Nanobody design against a Streptomyces MerR family regulator

The target was a MerR family transcriptional regulator from Streptomyces.

Target sequence: MDEEWLDIGEVAARSGLAPSALRFYEKRGLIEALGRNGLRRTYRPDVLERLALISCARGAGFTIAEIARFLVAEPDDSGLRDRMAVKAHELDLRIAQLDRLRASLRHAATCTHEPLVECPEFKRAVGAVAAATAL

Starting nanobody: QVQLQESGGGLVQPGGSLRLSCAASGRIGFNYNMSWFRQAPGKEREFVATASWLLGTKFYADSVQGRFTVSRDNAKNTVYLQMNSLKPEDTAVYYCAITRIGSARFEAHYWGQGTQVTVSS

Structure prediction before any mutation:
Amino acid sequence: MDEEWLDIGEVAARSGLAPSALRFYEKRGLIEALGRNGLRRTYRPDVLERLALISCARGAGFTIAEIARFLVAEPDDSGLRDRMAVKAHELDLRIAQLDRLRASLRHAATCTHEPLVECPEFKRAVGAVAAATAL
Amino acid sequence: QVQLQESGGGLVQPGGSLRLSCAASGRIGFNYNMSWFRQAPGKEREFVATASWLLGTKFYADSVQGRFTVSRDNAKNTVYLQMNSLKPEDTAVYYCAITRIGSARFEAHYWGQGTQVTVSS
Repeated sequence: MDEEWLDIGEVAARSGLAPSALRFYEKRGLIEALGRNGLRRTYRPDVLERLALISCARGAGFTIAEIARFLVAEPDDSGLRDRMAVKAHELDLRIAQLDRLRASLRHAATCTHEPLVECPEFKRAVGAVAAATAL
Repeated sequence: QVQLQESGGGLVQPGGSLRLSCAASGRIGFNYNMSWFRQAPGKEREFVATASWLLGTKFYADSVQGRFTVSRDNAKNTVYLQMNSLKPEDTAVYYCAITRIGSARFEAHYWGQGTQVTVSS
């Protein structure tokens, strides 16, 4: 599919990102505009692929700093797969935590304790979250 | 290490066609493209065409739009440049390069050795 050079409005429309989000990414070095006729930012069409990559990585839980490092990594960087494995393990831990929380919410929805804050399962779930955030 | 090998250059008459190939012999990170550049005698190297690895975005310099077509074969780590309706001003050494996806500058990290294209009667 052949593409033309894009202005910021076209990038925003096609990426689904607000222009302010694009400027934020530009300030953080995640994207950059091309030279232009003085006042207008333009972008290579494959900036849309770069933005899709950024969005995917954010959804997987990579931080902006982690993403910036990936975007400047050398073409033959051999550590990328290891970093993906580490992130996948972190997601496994998060899934387990969410699973426990979901079970507690399901119990709280059907228990007969009144008020709900007296439910032992509800108190246990809140306590587990408090312990996790103290770290 | 990524190594790039161009082939397919040669001498053609105006209006003729050539097909260039560039094969990569190593892994290319997901944030890179394979791009074509050219350098005519006495001029700076200029962008010609790109075909991205990730989503297949293609784009061209204005001077070759409609005459050149870039394509790729992911299984072979190879990008092609089909050059039609060649003109004497297309005479140059053509280079394959690894460039970052979505970068404003065409900063190449790896270059091929180049293949000469000469369009002359």

Numbering runs sequentially along each chain, without an antibody scheme. The target's site included a helix bearing Asp46, Glu49, Arg50 and Leu53, the nearby Arg44, and a loop from Ala73 to Ser78. The nanobody's CDR1 lay against that loop, CDR2 met the helix, and CDR3 reached both. However plausible, all structures and binding effects here are predictions, not measurements. Each candidate was made from the best design so far, the incumbent.

The first candidate carried Y32R in CDR1, G56V in CDR2 and I101L in CDR3, and it scored below the starting design. Tyr32 had hydrogen-bonded to the target's Ala73 backbone and rested against Glu74 and Pro75. Arginine offered a salt bridge to Glu74 instead, and neighboring CDR1 contacts were lost. Val56 remained peripheral and Leu101 kept the isoleucine's contacts, so the missing ring seemed the likeliest cost.

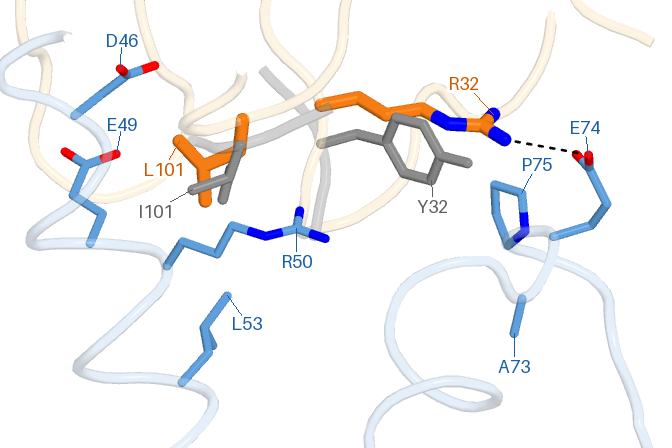
I101L and Y32R near target Glu49, Arg50, Glu74 and Pro75, with old side chains gray, new ones orange and target residues blue. Throughout, dashed lines are the polar contacts of just the one model drawn; the discussion ignores those that don't recur across predictions.

N31K with Y32G, both in CDR1, was predicted to destabilize the complex. Asn31 had hydrogen-bonded to the target backbone at Phe70 and Leu71. The variant could not be placed reliably, but removing both that amide and the tyrosine ring plausibly loosened CDR1.

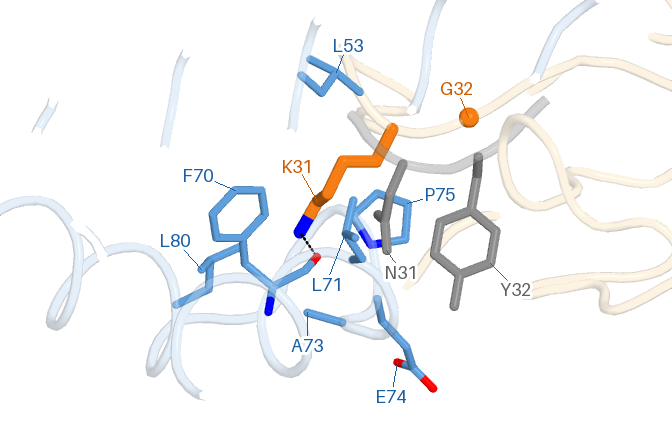
N31K and Y32G with target Phe70, Leu71, Ala73 and Pro75.

The calculation disfavored nothing more than a pair of hydrophobic substitutions in the next candidate, G56I and, in CDR3, Y110F. Gly56 had only grazed the target, whereas Tyr110 had lain against target Pro75 and hydrogen-bonded to Asp76. Phenylalanine lacks the hydroxyl for that bond, although no dependable pose confirmed this explanation.

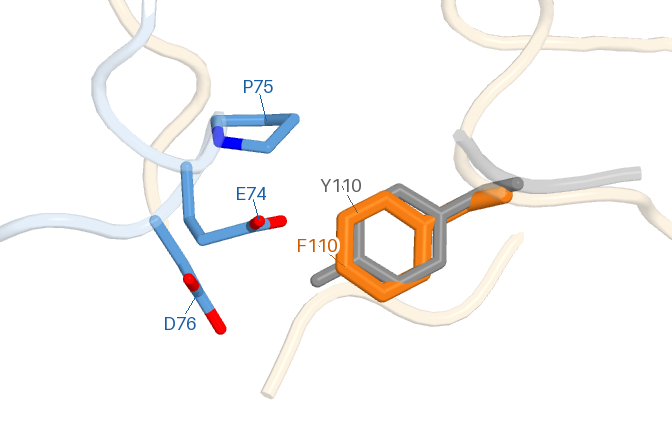
Y110F beside target Glu74, Pro75 and Asp76.

Y32W, combined with S103D and F106Y in CDR3, underperformed in silico. Tryptophan preserved the contacts of Tyr32. Position 103 lost its backbone hydrogen bond to target Arg44 and brought a negative charge near target Glu32, while Tyr106 stayed against Arg44 but left Trp5. Repulsion and reduced packing may both have contributed.

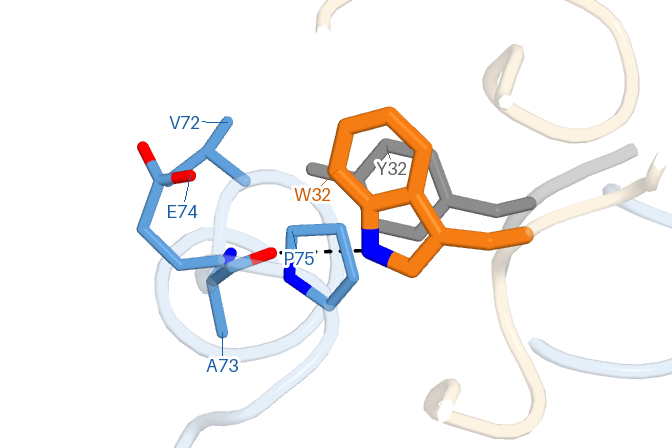
Y32W against target Val72 through Pro75.

With S52D in CDR2 and Y110F, predicted affinity was far lower. Ser52 had hydrogen-bonded to target Glu49, which an aspartate would be expected to repel, and the Tyr110 hydroxyl was again missing. The new contacts were uncertain.

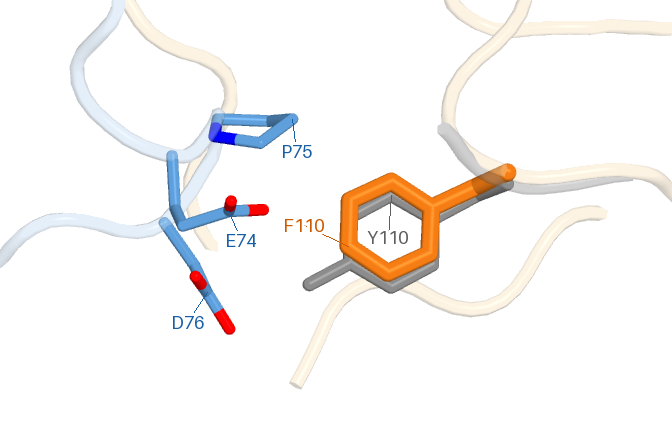
Y110F overlaid on the earlier design's pose, with target Glu74, Pro75 and Asp76.

N31Y, S52Y and S103K, one mutation in each CDR, scored far below the incumbent. All three replaced small residues that had formed hydrogen bonds with the target, Ser103 through its backbone. Crowding was a possible cause, but there was no trustworthy pose to inspect.

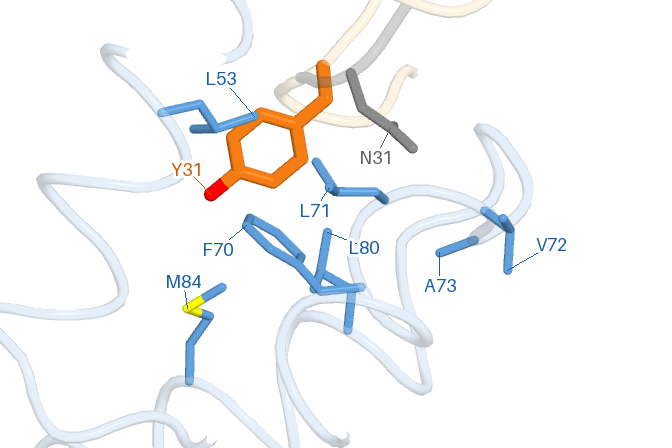
N31Y among target Leu53, Phe70, Leu71 and Leu80.

R27E and F30I in CDR1, together with A104D in CDR3, were predicted to destabilize the complex greatly. Phe30 had nestled against target Leu53 and Leu80, which isoleucine might cover less well. Arg27 had brushed target Asp76 and Asp77, and Ala104 had touched Glu32, so both new carboxylates risked meeting acids. The variant's placement remained unresolved.

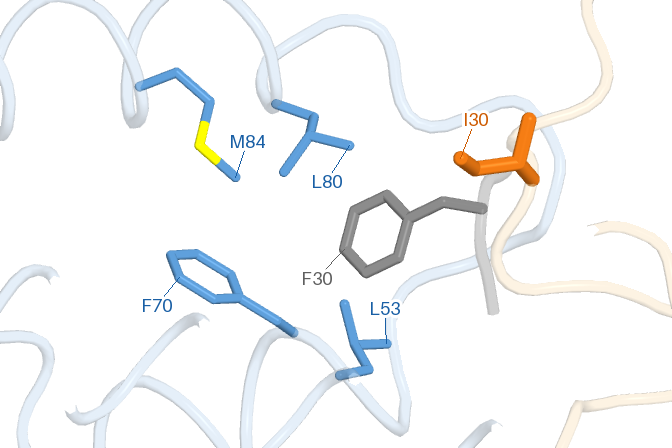
F30I superimposed on the earlier design's pose, with target Leu53, Phe70, Leu80 and Met84.

The CDR2 mutations L55R and F59Y, joined by A104G, gave lower predicted affinity. Leu55 had rested on target Glu49, Phe59 on Trp5 and Arg44 through Asp46, and Ala104 on Glu32 through Leu34. Making these nonpolar groups more polar or smaller may have weakened their packing, though the new geometry was unclear.

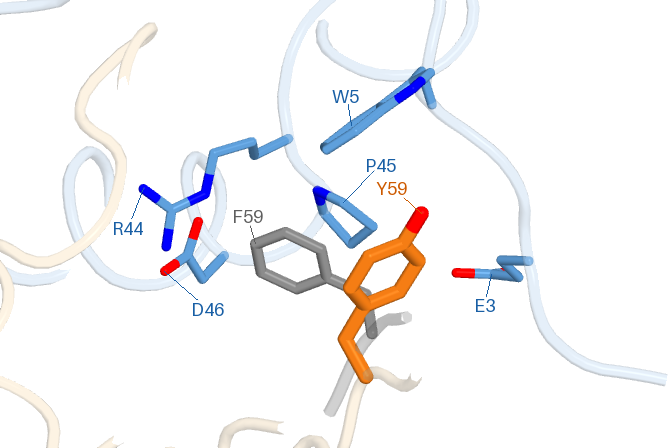
F59Y near target Trp5, Arg44, Pro45 and Asp46.

I101L and G102Y, neighbors in CDR3, scored about level with the incumbent and were not retained. Leucine again matched the isoleucine's contacts. Tyr102 kept the glycine's backbone hydrogen bond to target Asp46, added one to the Glu32 backbone, and settled among residues including Ile31, Leu34, Val47 and Arg50. Meanwhile, binder Gly29 and Thr57 lost contacts, perhaps cancelling the local gain.

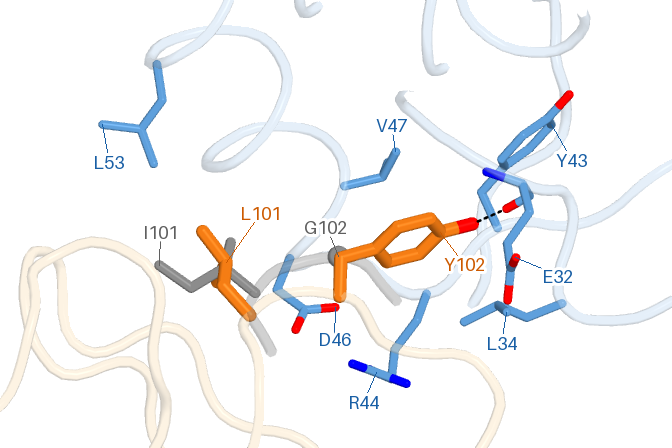
G102Y and I101L with target Glu32, Leu34, Arg44, Asp46 and Val47.

F30Y with G102H was disfavored by the calculation. His102 occupied much the same space as Tyr102 had. Tyr30 still touched target Leu53 but no longer Leu80, and CDR1 lost hydrogen bonds to the Phe70 and Pro75 backbones. A hydroxyl may have suited that hydrophobic patch poorly. The starting design remained the incumbent.

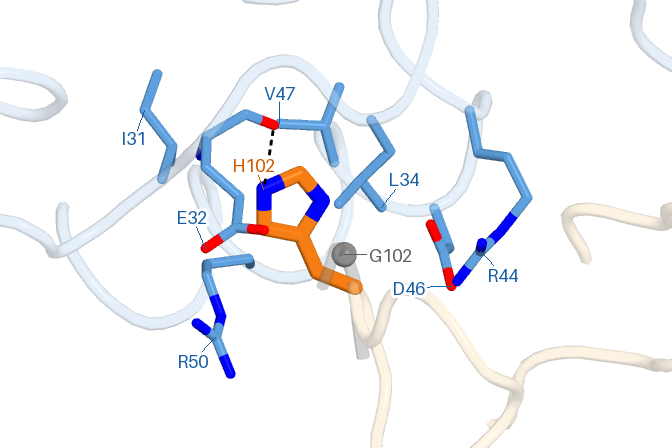
G102H among target Ile31, Glu32, Leu34, Val47 and Arg50.

G29N in CDR1 with W53S in CDR2 was predicted to stabilize the complex, and both were carried forward. Gly29 had made a backbone hydrogen bond with target Pro75. Asn29 kept it, added side-chain bonds to the backbones of Glu74, Pro75 and Asp77, and lay against Pro75 and Leu80. A neutral amide can engage an acidic loop without charge repulsion. Binder position 53 had no persistent target contact before or after, so the contacts pointed to Asn29, although neither mutation was tested alone.

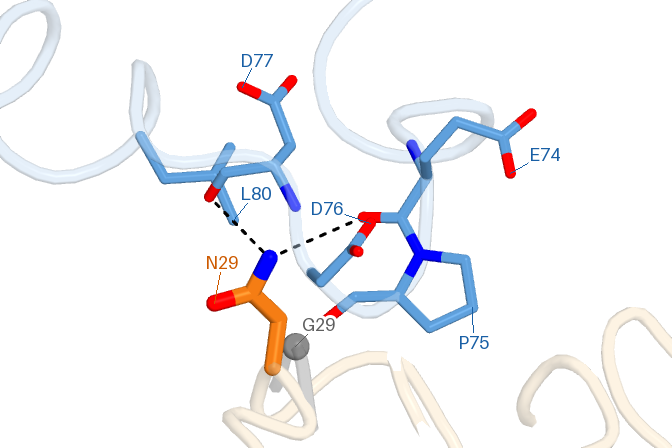
G29N beside target Glu74 through Asp77 and Leu80.

N33D in CDR1, with S52G and S103L, outperformed that design in silico and became the incumbent. The direct contacts did not explain this. Asp33 traded a hydrogen bond to target Asp46 for proximity to the like charges of Asp46 and Glu49, Gly52 gave up the serine's bond to Glu49, and Leu103 simply kept the backbone bond to Arg44. Elsewhere, binder Asn31, Leu54 and Leu55 gained contacts with target Ala73, Glu49 and Leu48, respectively, while others were lost. Glycine may have let CDR2 settle differently.

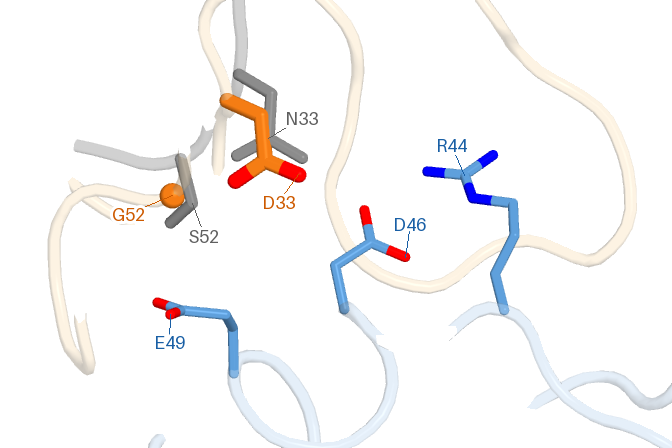
N33D and S52G facing target Arg44, Asp46 and Glu49.

The reversion D33N, with G52D and the CDR3 mutation R105G, scored far below the new incumbent. Asn33 recovered its bond to target Asp46, and Gly105 retained the backbone bond to Arg44. Asp52, however, pressed a carboxylate against target Glu49, and binder Leu55 lost its hold on Leu48 and Ala52. Both candidates containing Asp52 thus fared very poorly, consistent with repulsion there.

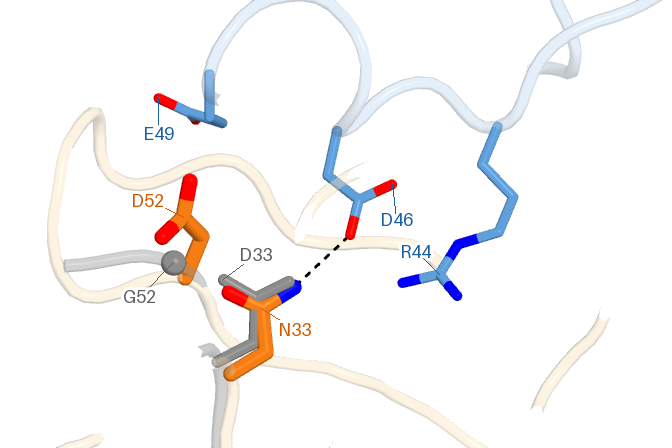
D33N and G52D with target Arg44, Asp46 and Glu49.

For I101V, G102S and Y110E, all in CDR3, predicted affinity was much lower. Val101 and Ser102 kept their backbone bonds and added some contact with the target helix. Glu110 lost the tyrosine's interactions with target Pro75 and Asp76, suggesting that an acid was a poor substitute for a ring beside this acidic loop.

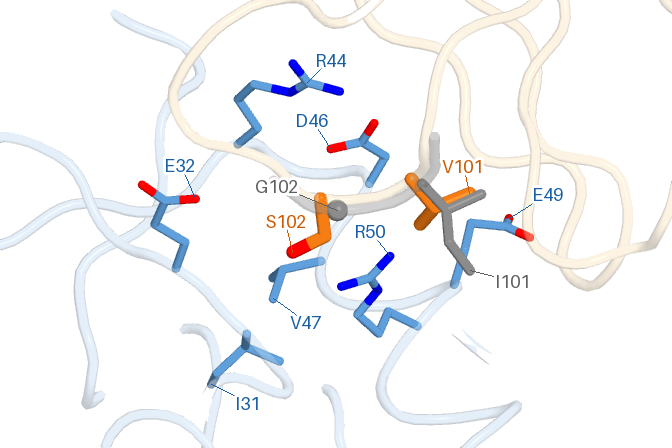
I101V and G102S near target Asp46, Val47, Glu49 and Arg50.

Y32D with the reversion G52S was strongly disfavored by the calculation. Ser52 regained its hydrogen bond to target Glu49. Asp32 still touched Pro75 but lost Ala73 and Glu74, and binder Asn29 and Asn31 also lost bonds to that loop. A disrupted CDR1 was a plausible cause, though restoring serine may also have cost something.

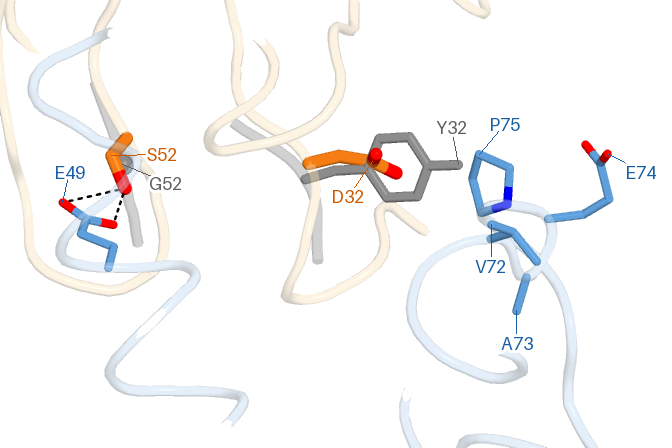
Y32D and G52S with target Glu49, Ala73, Glu74 and Pro75.

R27Y, the CDR2 mutation T57K, and A104L underperformed in silico by a wide margin. In the incumbent, Arg27 hydrogen-bonded to the target's Asp76 backbone, Thr57 held Glu49 through both backbone and side chain, and Ala104 fitted against Glu32 and Leu34. The replacements may have broken those bonds or crowded the surface, but no reliable pose emerged.

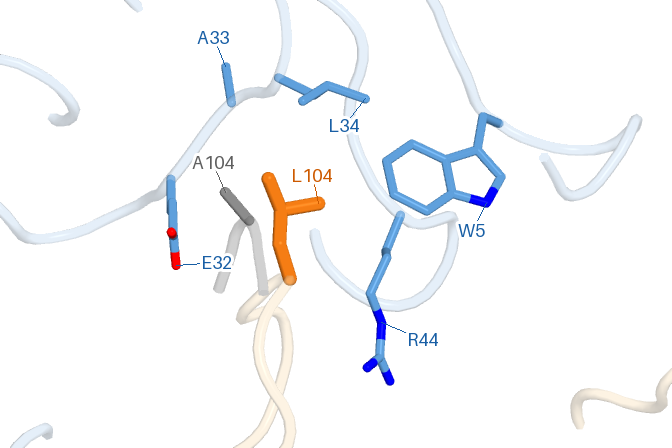
A104L near target Glu32, Ala33, Leu34 and Arg44.

The best design overall therefore carried G29N, N33D, S52G, W53S and S103L. It scored far above the start, and its interface was predicted with moderate confidence.

Final nanobody: QVQLQESGGGLVQPGGSLRLSCAASGRINFNYDMSWFRQAPGKEREFVATAGSLLGTKFYADSVQGRFTVSRDNAKNTVYLQMNSLKPEDTAVYYCAITRIGLARFEAHYWGQGTQVTVSS

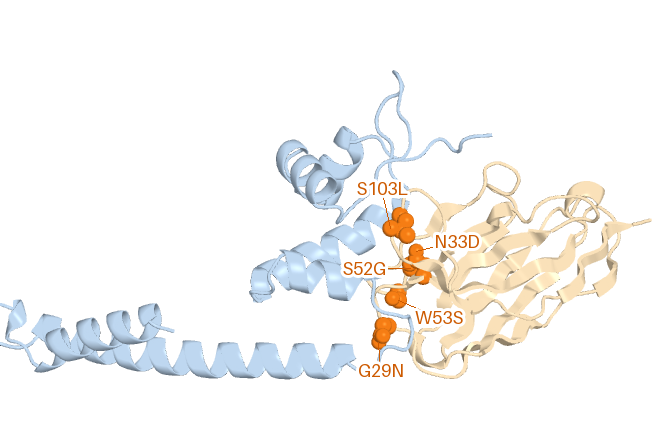
The final complex, with the target pale blue, the binder pale orange and side chains that differ from the start as orange spheres.

Because mutations always came in groups, the preferences at single positions remained inferences. Around the target's Pro75 loop, the predictions favored amides at binder positions 29 and 31 to bond with exposed backbone, tyrosines at 32 and 110 to combine ring packing with hydrogen bonds, and Phe30 to cover Leu53, Leu80 and Met84. Along the helix, they favored keeping binder Leu55, Thr57 and Phe59, with glycine at 52 leaving room beside target Glu49. In CDR3, Arg100 linked target Arg44 with the backbone around Val72, and a branched aliphatic residue at 101 lay against Glu49 and Arg50. Position 102 could house a ring, without evident benefit.

The predictions argued against removing the rings at 30, 32 or 110, and against acids at 32, 52, 103, 104 or 110, all near target carboxylates. Asp33 was the exception in such surroundings, a reminder to judge each charge together with the rest of the modelled interface.